# Minibinder design against an ATP-dependent DNA ligase-like protein

The starting design is a 66-residue helical minibinder with no well-defined position on its target, an ATP-dependent DNA ligase-like protein from Hyphomicrobiales. All structures here are modelled, and every effect on binding is predicted rather than measured.

Target sequence: MKWDGYRIAVHLNNGVARIITRGGHDWTHRFPGIEDAAKRLGVGTAILDGEAVVLDEEGRPDFGKLQNSLGGRGGKLPAGNAIMFAFDLLYFDGHDIRSMELTARRYFLESLLKNEEGAIRRKHPIGAACRIAP

Starting binder: NSEEFEILFELAAALLERRRSRSGTPSREEFRRMFKEILRRFGMDGYYPEFERELDRFFRRRRRRQ

The predicted pose of the binder on its target:
């Protein structure tokens, strides 16, 4: 399988954003653009699930560009151009909502990100198509 | 279903308050519009009378008399 990026969860708690990898490692400092966008959401508590990616000039995820931005394999440099494609909302306003139906979680996620054109964007989970594809 | 309804109501309220934090409490009409869409998406159109009761409670709780 080919990856588009790194699976991440963005944790928001009262103005503090942390970016946690699938392995539980805190990579917040590697994704300053995503961290800043998360803080600007202005929510008290939330957990967003998605992927950190770097886009090529056609707007497609490019894992090699992401790795290069981080400083290669094992790199720890900030990838300031990385964005998050969020596809799920797991926690919001003090509620663990993972047991809620997907369409409801998707609606809340879409509503949360409705006016966001920056480093956190909604990704439709079915089909996994980039929004730039026709 | 009743527990899901209550959680959905609370989440919708939180979303609207986030959008309107500078201007204060969200309008009743704005809340109605958002929650009607939620009920439609969740297949819970039959909960509309319960929504109206919860909406009354919501605005009653935010109304403070000196």
């Amino acid at each position: 399988m080919k990856w588009d990026g790194y699976r991440i969860a963005v944790h928001l708690n009262n103005g503090v954003a942390r970016i946690i990898t699938r392995g539980g490692h805190d990579w917040t400092h590697r994704f300053p653009g995503i961290e800043d966008a998360a803080k600007r959401l202005g929510v008290g508590t939330a957990i967003l699930d998605g992927e950190a990616v770097v886009l090529d000039e056609e707007g497609r995820p490019d894992f090699g560009k992401l790795q290069n931005s981080l400083g290669g394999r094992g790199g720890k440099l900030p990838a300031g151009n990385a964005i998050m494609f969020a596809f799920d909302l797991l926690y919001f306003d003090g509620h663990d909502i993972r047991s809620m139906e997907l369409t409801a979680r998707r609606y809340f996620l879409e509503s949360l990100l409705k006016n966001e054109e920056g480093a956190i964007r909604r990704k439709h989970p079915i089909g996994a198509a980039c929004r730039i594809a026709p | 279903n009743s527990e899901e309804f209550e959680i959905l109501f609370e989440l919708a309220a939180a979303l609207l308050e986030r959008r309107r934090s500078r201007s204060g409490t969200p309008s009743r009409e704005e809340f109605r519009r958002m929650f009607k869409e939620i009920l439609r998406r969740f297949g819970m159109d039959g909960y509309y009378p319960e929504f109206e009761r919860e909406l009354d409670r919501f605005f009653r709780r935010r109304r403070r008399r000196q």

Mutations are always in the binder. Each candidate is built on and compared with the reference, the best design so far.

1. L11F and F42Y introduce larger aromatics in helices 1 and 2, where the original residues have no reliable contacts. The result is a predicted loss of affinity, and the reference stays. This candidate also lacks a defined position, so contacts offer no explanation.

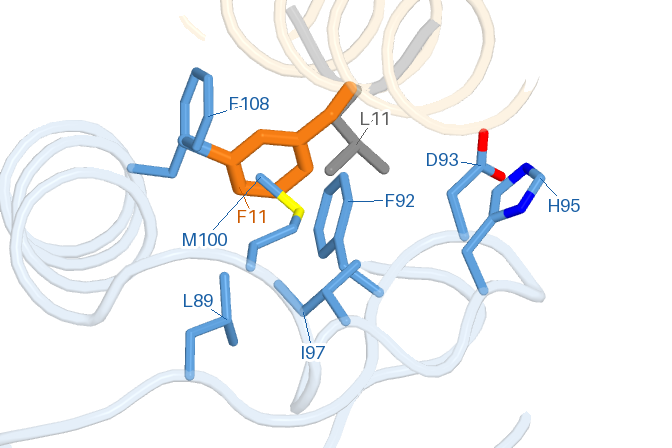
L11F near target F92, H95 and F108, with the old side chain gray, the new one orange and target residues blue. Here and below, any dashes link polar atoms that lie close in one sampled model; the discussion ignores those that don't recur across predictions.

2. A12F and L15Y add aromatics to helix 1, again at positions without established partners. Predicted affinity decreases, and neither is kept. The binder's placement remains uncertain, leaving the cause open.

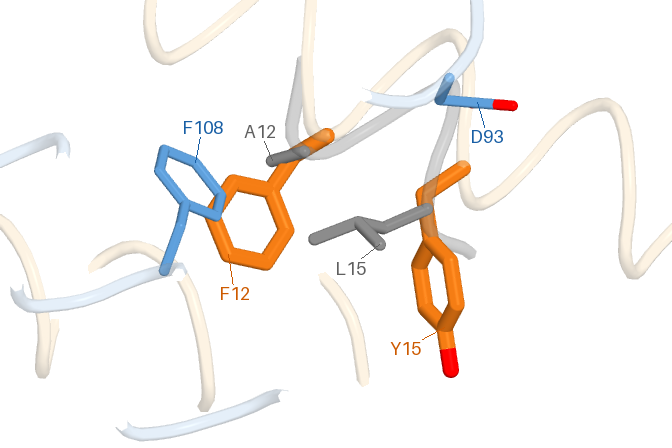
L15Y and A12F with target D93 and F108, the old binder overlaid on the new pose.

3. I7T, L8M, L11I and A14V reshape one face of the still unplaced helix 1. They leave the modelled hold tighter, and the candidate becomes the reference. The binder now docks convincingly: T7 meets target H95, M8 meets target M100 and F108, I11 lies against target F92, H95 and F108, and V14 against target F92 and D93. Together they probably fit this largely hydrophobic patch better.

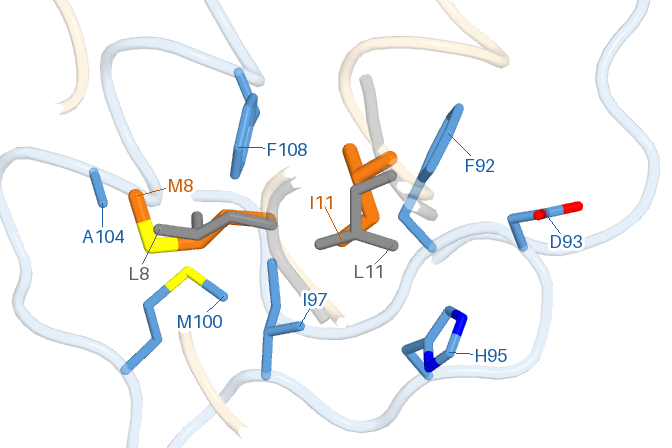
L11I and L8M among target F92, H95, M100 and F108.

4. E10S and R19Q alter two helix 1 residues: E10 hydrogen-bonds to target H95, and R19 lies near target K114. The binder is predicted to stick better, and both carry forward. S10 only grazes target H95, and binder I38 loses target F108, but Q19 hydrogen-bonds to target S111 and rests against target K114. That bond and relief of repulsion between positive charges may outweigh the losses.

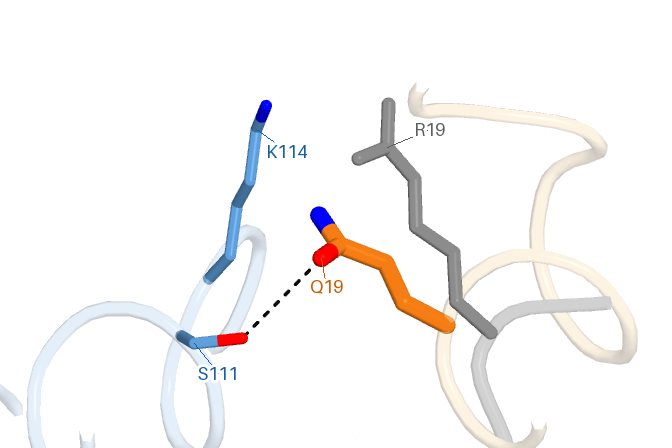
R19Q beside target S111 and K114.

5. L16A and E50H change residues in helices 1 and 3 that make no lasting target contact. With both present, the hold is expected to stay about the same, and the reference stands. Neither new residue engages the target. Binder Q19 loses its hydrogen bond to target S111, suggesting that this bond alone is not decisive.

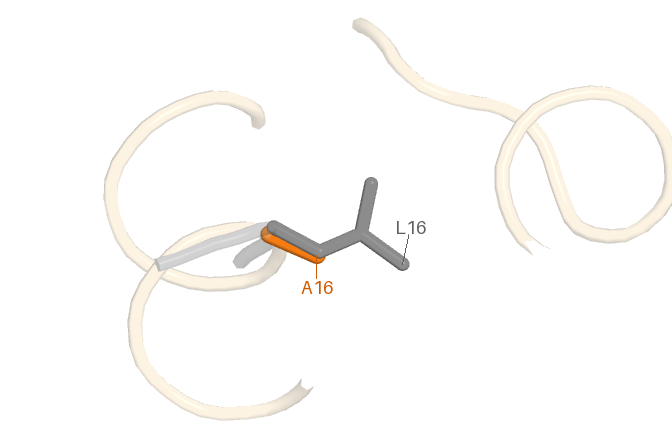
L16A, with no target residue close enough to draw.

6. Consider I11F and L15N in helix 1, where I11 touches target F92, H95 and F108, and L15 touches target F92, F108, S111 and L112. The pair greatly worsens predicted binding and is dropped. The binder no longer docks reliably. Phenylalanine may crowd the patch, while polar asparagine is a poor substitute for leucine among hydrophobic neighbours.

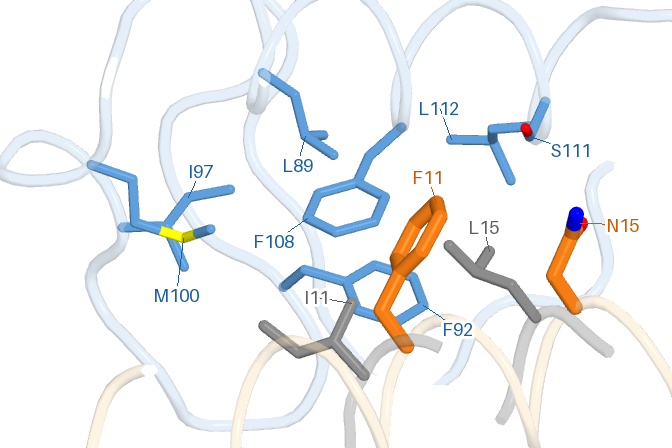
I11F and L15N with target F92, F108, S111 and L112.

7. I38H replaces a helix 2 residue resting on target Y107, and F51M a helix 3 residue with no persistent partner. Predicted affinity shows a loss, so the reference is unchanged. H38 still meets target Y107 and M51 stays unengaged, so the contacts do not account for the decline.

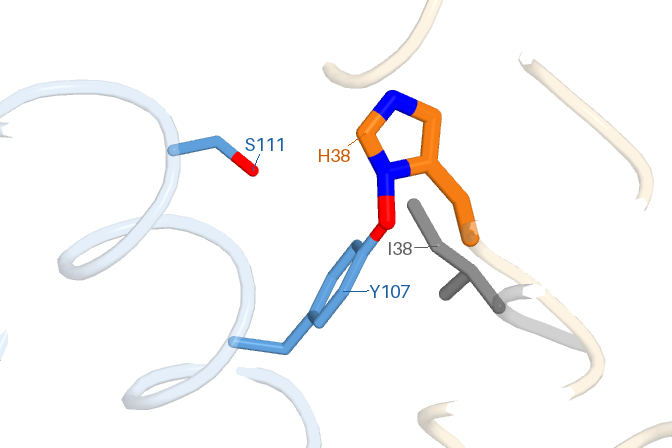
I38H near target Y107 and S111, the old binder overlaid on the new pose.

8. M34D and I38T put smaller, polar side chains in place of two helix 2 residues lying against target Y107. Computed affinity increases, making this the reference. Both new residues only brush the tyrosine. The contacts give no clear reason, though less bulk might let the helix settle more comfortably.

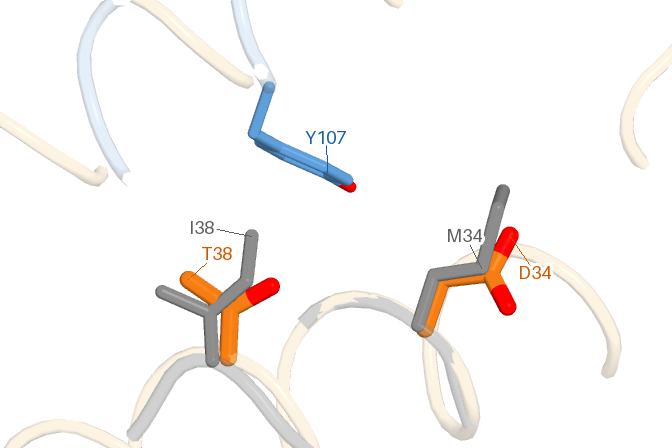
I38T and M34D beside target Y107.

9. Q19S shortens a residue that hydrogen-bonds to the target S111 backbone and touches target K114, while D34W enlarges one that skims target Y107. They leave the predicted hold far looser and are discarded. S19 loses contact, and W34 lies against target Y107 and F108. Serine is probably too short, and the tryptophan may intrude on helix 1's docking site.

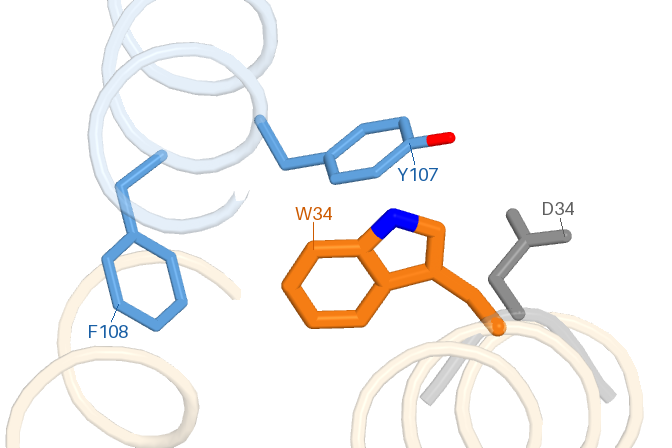
D34W with target Y107 and F108.

10. Q19E, T25D, P26V and F51M come together. Q19 engages target S111 and K114, loop residue T25 grazes target K114, and P26 and F51 have no regular partners. This binder is modelled to stick less well, and the reference remains. E19 only skims target K114 and N115, and the other three make no lasting contact. Elsewhere, binder V14 gains target D93, R18 gains target L112, and E30 forms a salt bridge with target K114. These gains apparently fail to offset the changes, which include losing glutamine's hydrogen-bond donor.

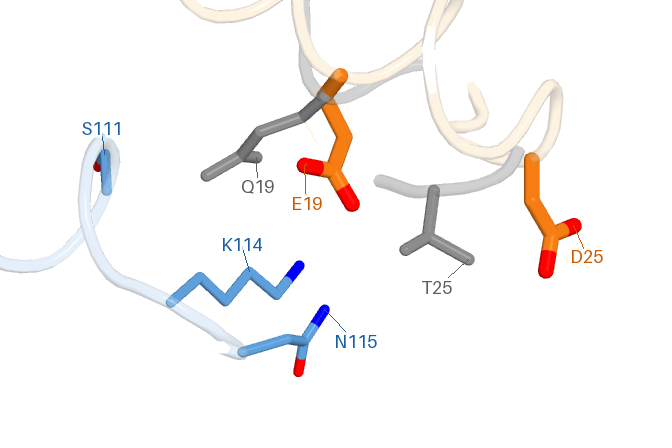
Q19E and T25D near target S111, K114 and N115.

11. V14I lengthens a helix 1 residue touching target F92, and F42V shrinks a helix 2 residue touching target E101, T103 and A104. With these in place, the hold is expected to tighten, and both join the reference. I14 reaches target D93 as well as F92, while V42 keeps target E101 and T103. Fuller packing at 14, less crowding at 42, or both may contribute.

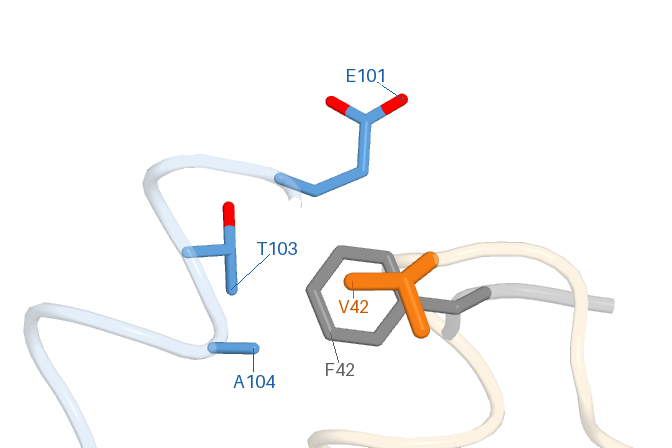
F42V beside target E101, T103 and A104.

12. Consider L15Y and R41H, where L15 nestles among target F92, F108, S111 and L112, and R41 leans on target T103. Predicted binding worsens sharply, and neither is retained. No dependable docking remains. Tyrosine may be too large for the leucine's site, although R41H could share responsibility.

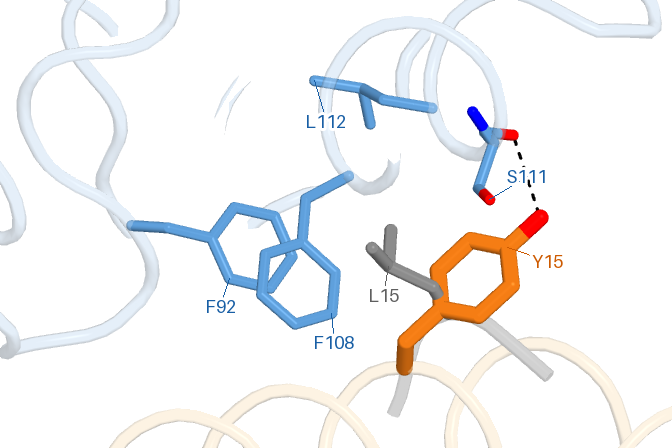
L15Y among target F92, F108, S111 and L112.

13. Q19R, F35L, T38H and E54A span all three helices. Q19 bonds to target S111, F35 touches target Y107, T38 touches target A104 and Y107, and E54 has no steady partner. A large affinity loss is predicted, so the reference holds. R19 sits against target K114, probably restoring repulsion, L35 loses contact, and A54 makes none. H38 hydrogen-bonds to target Y107, but helix 2 seems to shift: binder R41 trades target T103 for Y107, and V42 trades target E101 for A104 and Y107.

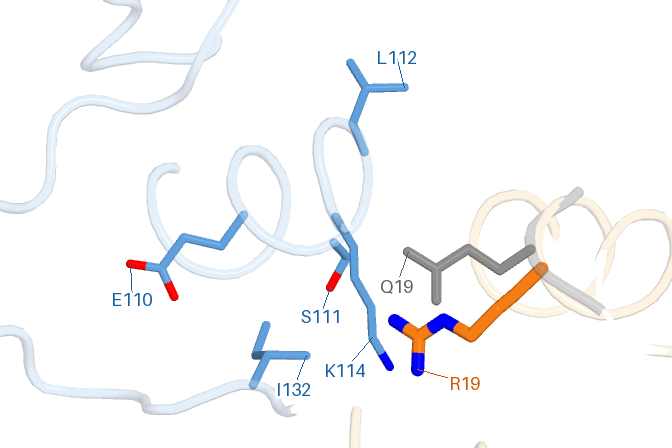
Q19R near target S111, L112 and K114.

14. I11R and T38S replace the isoleucine against target F92, H95 and F108 and the threonine against target A104 and Y107. Computed affinity falls steeply, and the candidate is set aside. Its placement becomes uncertain. Burying a charge among aromatic rings is a likely cost, and serine also removes a methyl group available for packing.

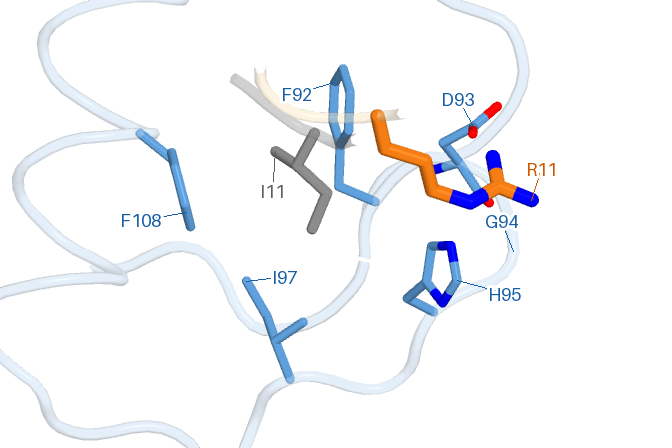
I11R with target F92, H95 and F108, overlaid on the earlier design's pose.

15. M8D, R18E, Q19H and F35L alter four contacts. M8 touches target M100 and F108, R18 hydrogen-bonds to the backbone of target L41 and L112, Q19 to that of target S111, and F35 touches target Y107. They leave the modelled hold much looser, and none is kept. The binder has no settled position. Aspartate probably suits the hydrophobic patch poorly, and glutamate cannot donate arginine's hydrogen bonds to backbone carbonyls.

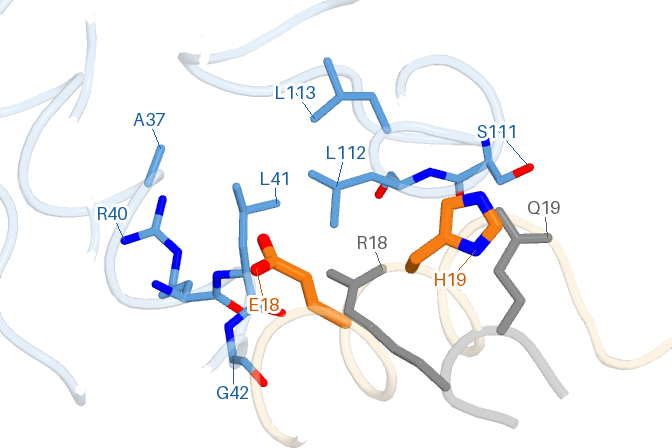
R18E and Q19H near target L41, S111 and L112, overlaid on the earlier design's pose.

16. I11V trims the residue against target F92, H95 and F108, and R22V replaces a helix 1 arginine that forms a salt bridge with target E116. The binder is predicted to stick worse than the reference, which stays. V11 keeps the same partners and binder T7 gains target M100, but V22 makes no lasting contact. The missing salt bridge is a plausible cause, perhaps alongside thinner packing at 11.

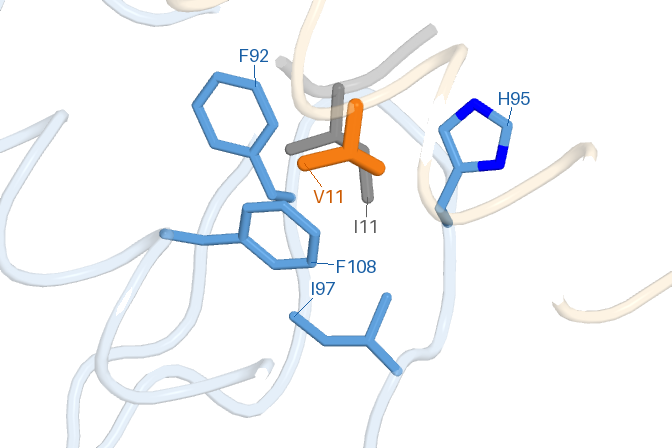
I11V with target F92, H95, I97 and F108.

17. M8Y and I11M change the residues covering target M100 and F108, and target F92, H95 and F108, respectively. With both present, the hold is expected to loosen, and they are not adopted. M11 adds target I97 and M100, while Y8 trades target F108 for A104. Binder T7 loses target H95 and T38 loses target A104, suggesting that the altered shapes displace their neighbours.

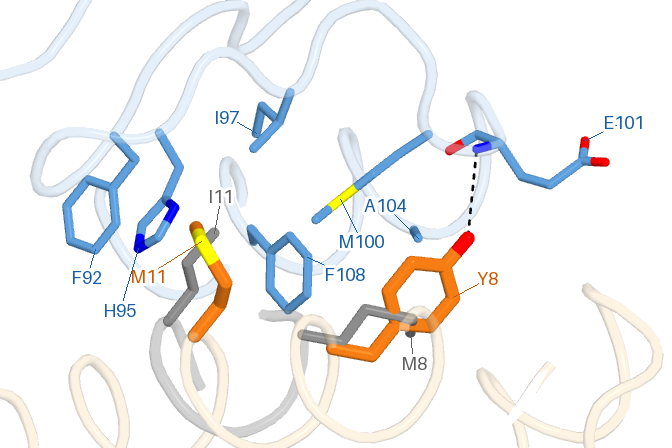
I11M and M8Y among target F92, H95, M100, A104 and F108.

The best design overall is candidate 11, predicted to bind far better than the start and with a well-defined interface. It carries I7T, L8M, E10S, L11I, A14I, R19Q, M34D, I38T and F42V.

Final binder: NSEEFETMFSIAAILLERQRSRSGTPSREEFRRDFKETLRRVGMDGYYPEFERELDRFFRRRRRRQ

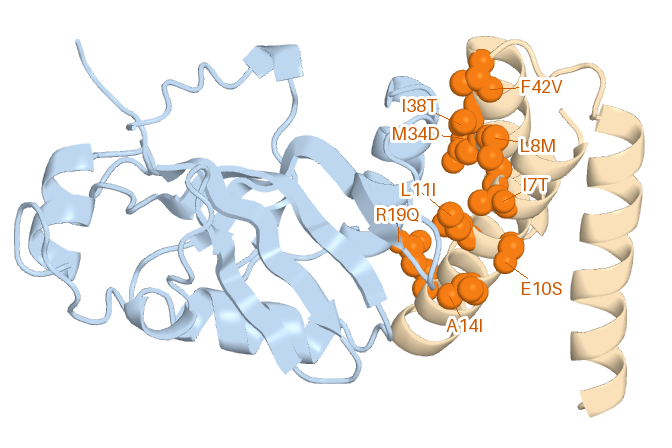
The final complex, with the target pale blue, the binder pale orange and side chains that differ from the start as orange spheres.

## What the predictions favor

Mutations always come in groups here, so individual preferences are inferences. The predictions favor medium-sized, non-aromatic hydrophobic side chains along binder helix 1: M8, I11, I14 and L15 cover the target patch around F92, M100, F108 and L112, with T7 beside target H95. Further along, binder R18 and Q19 supply hydrogen bonds to the target backbone, and R22 supplies a positive charge opposite target E116.

On binder helix 2, the predictions favor compact residues at 34, 38 and 42 (aspartate, threonine and valine), along target Y107, A104, T103 and E101. Binder F35 rests on target Y107, and R41 on target T103.

They disfavor candidates with aromatics or charges at binder positions 8 and 11, tyrosine or asparagine at 15, arginine at 19 next to target K114, tryptophan at 34 or histidine at 38. Extra contacts alone do not ensure better predicted binding, especially when existing ones are displaced.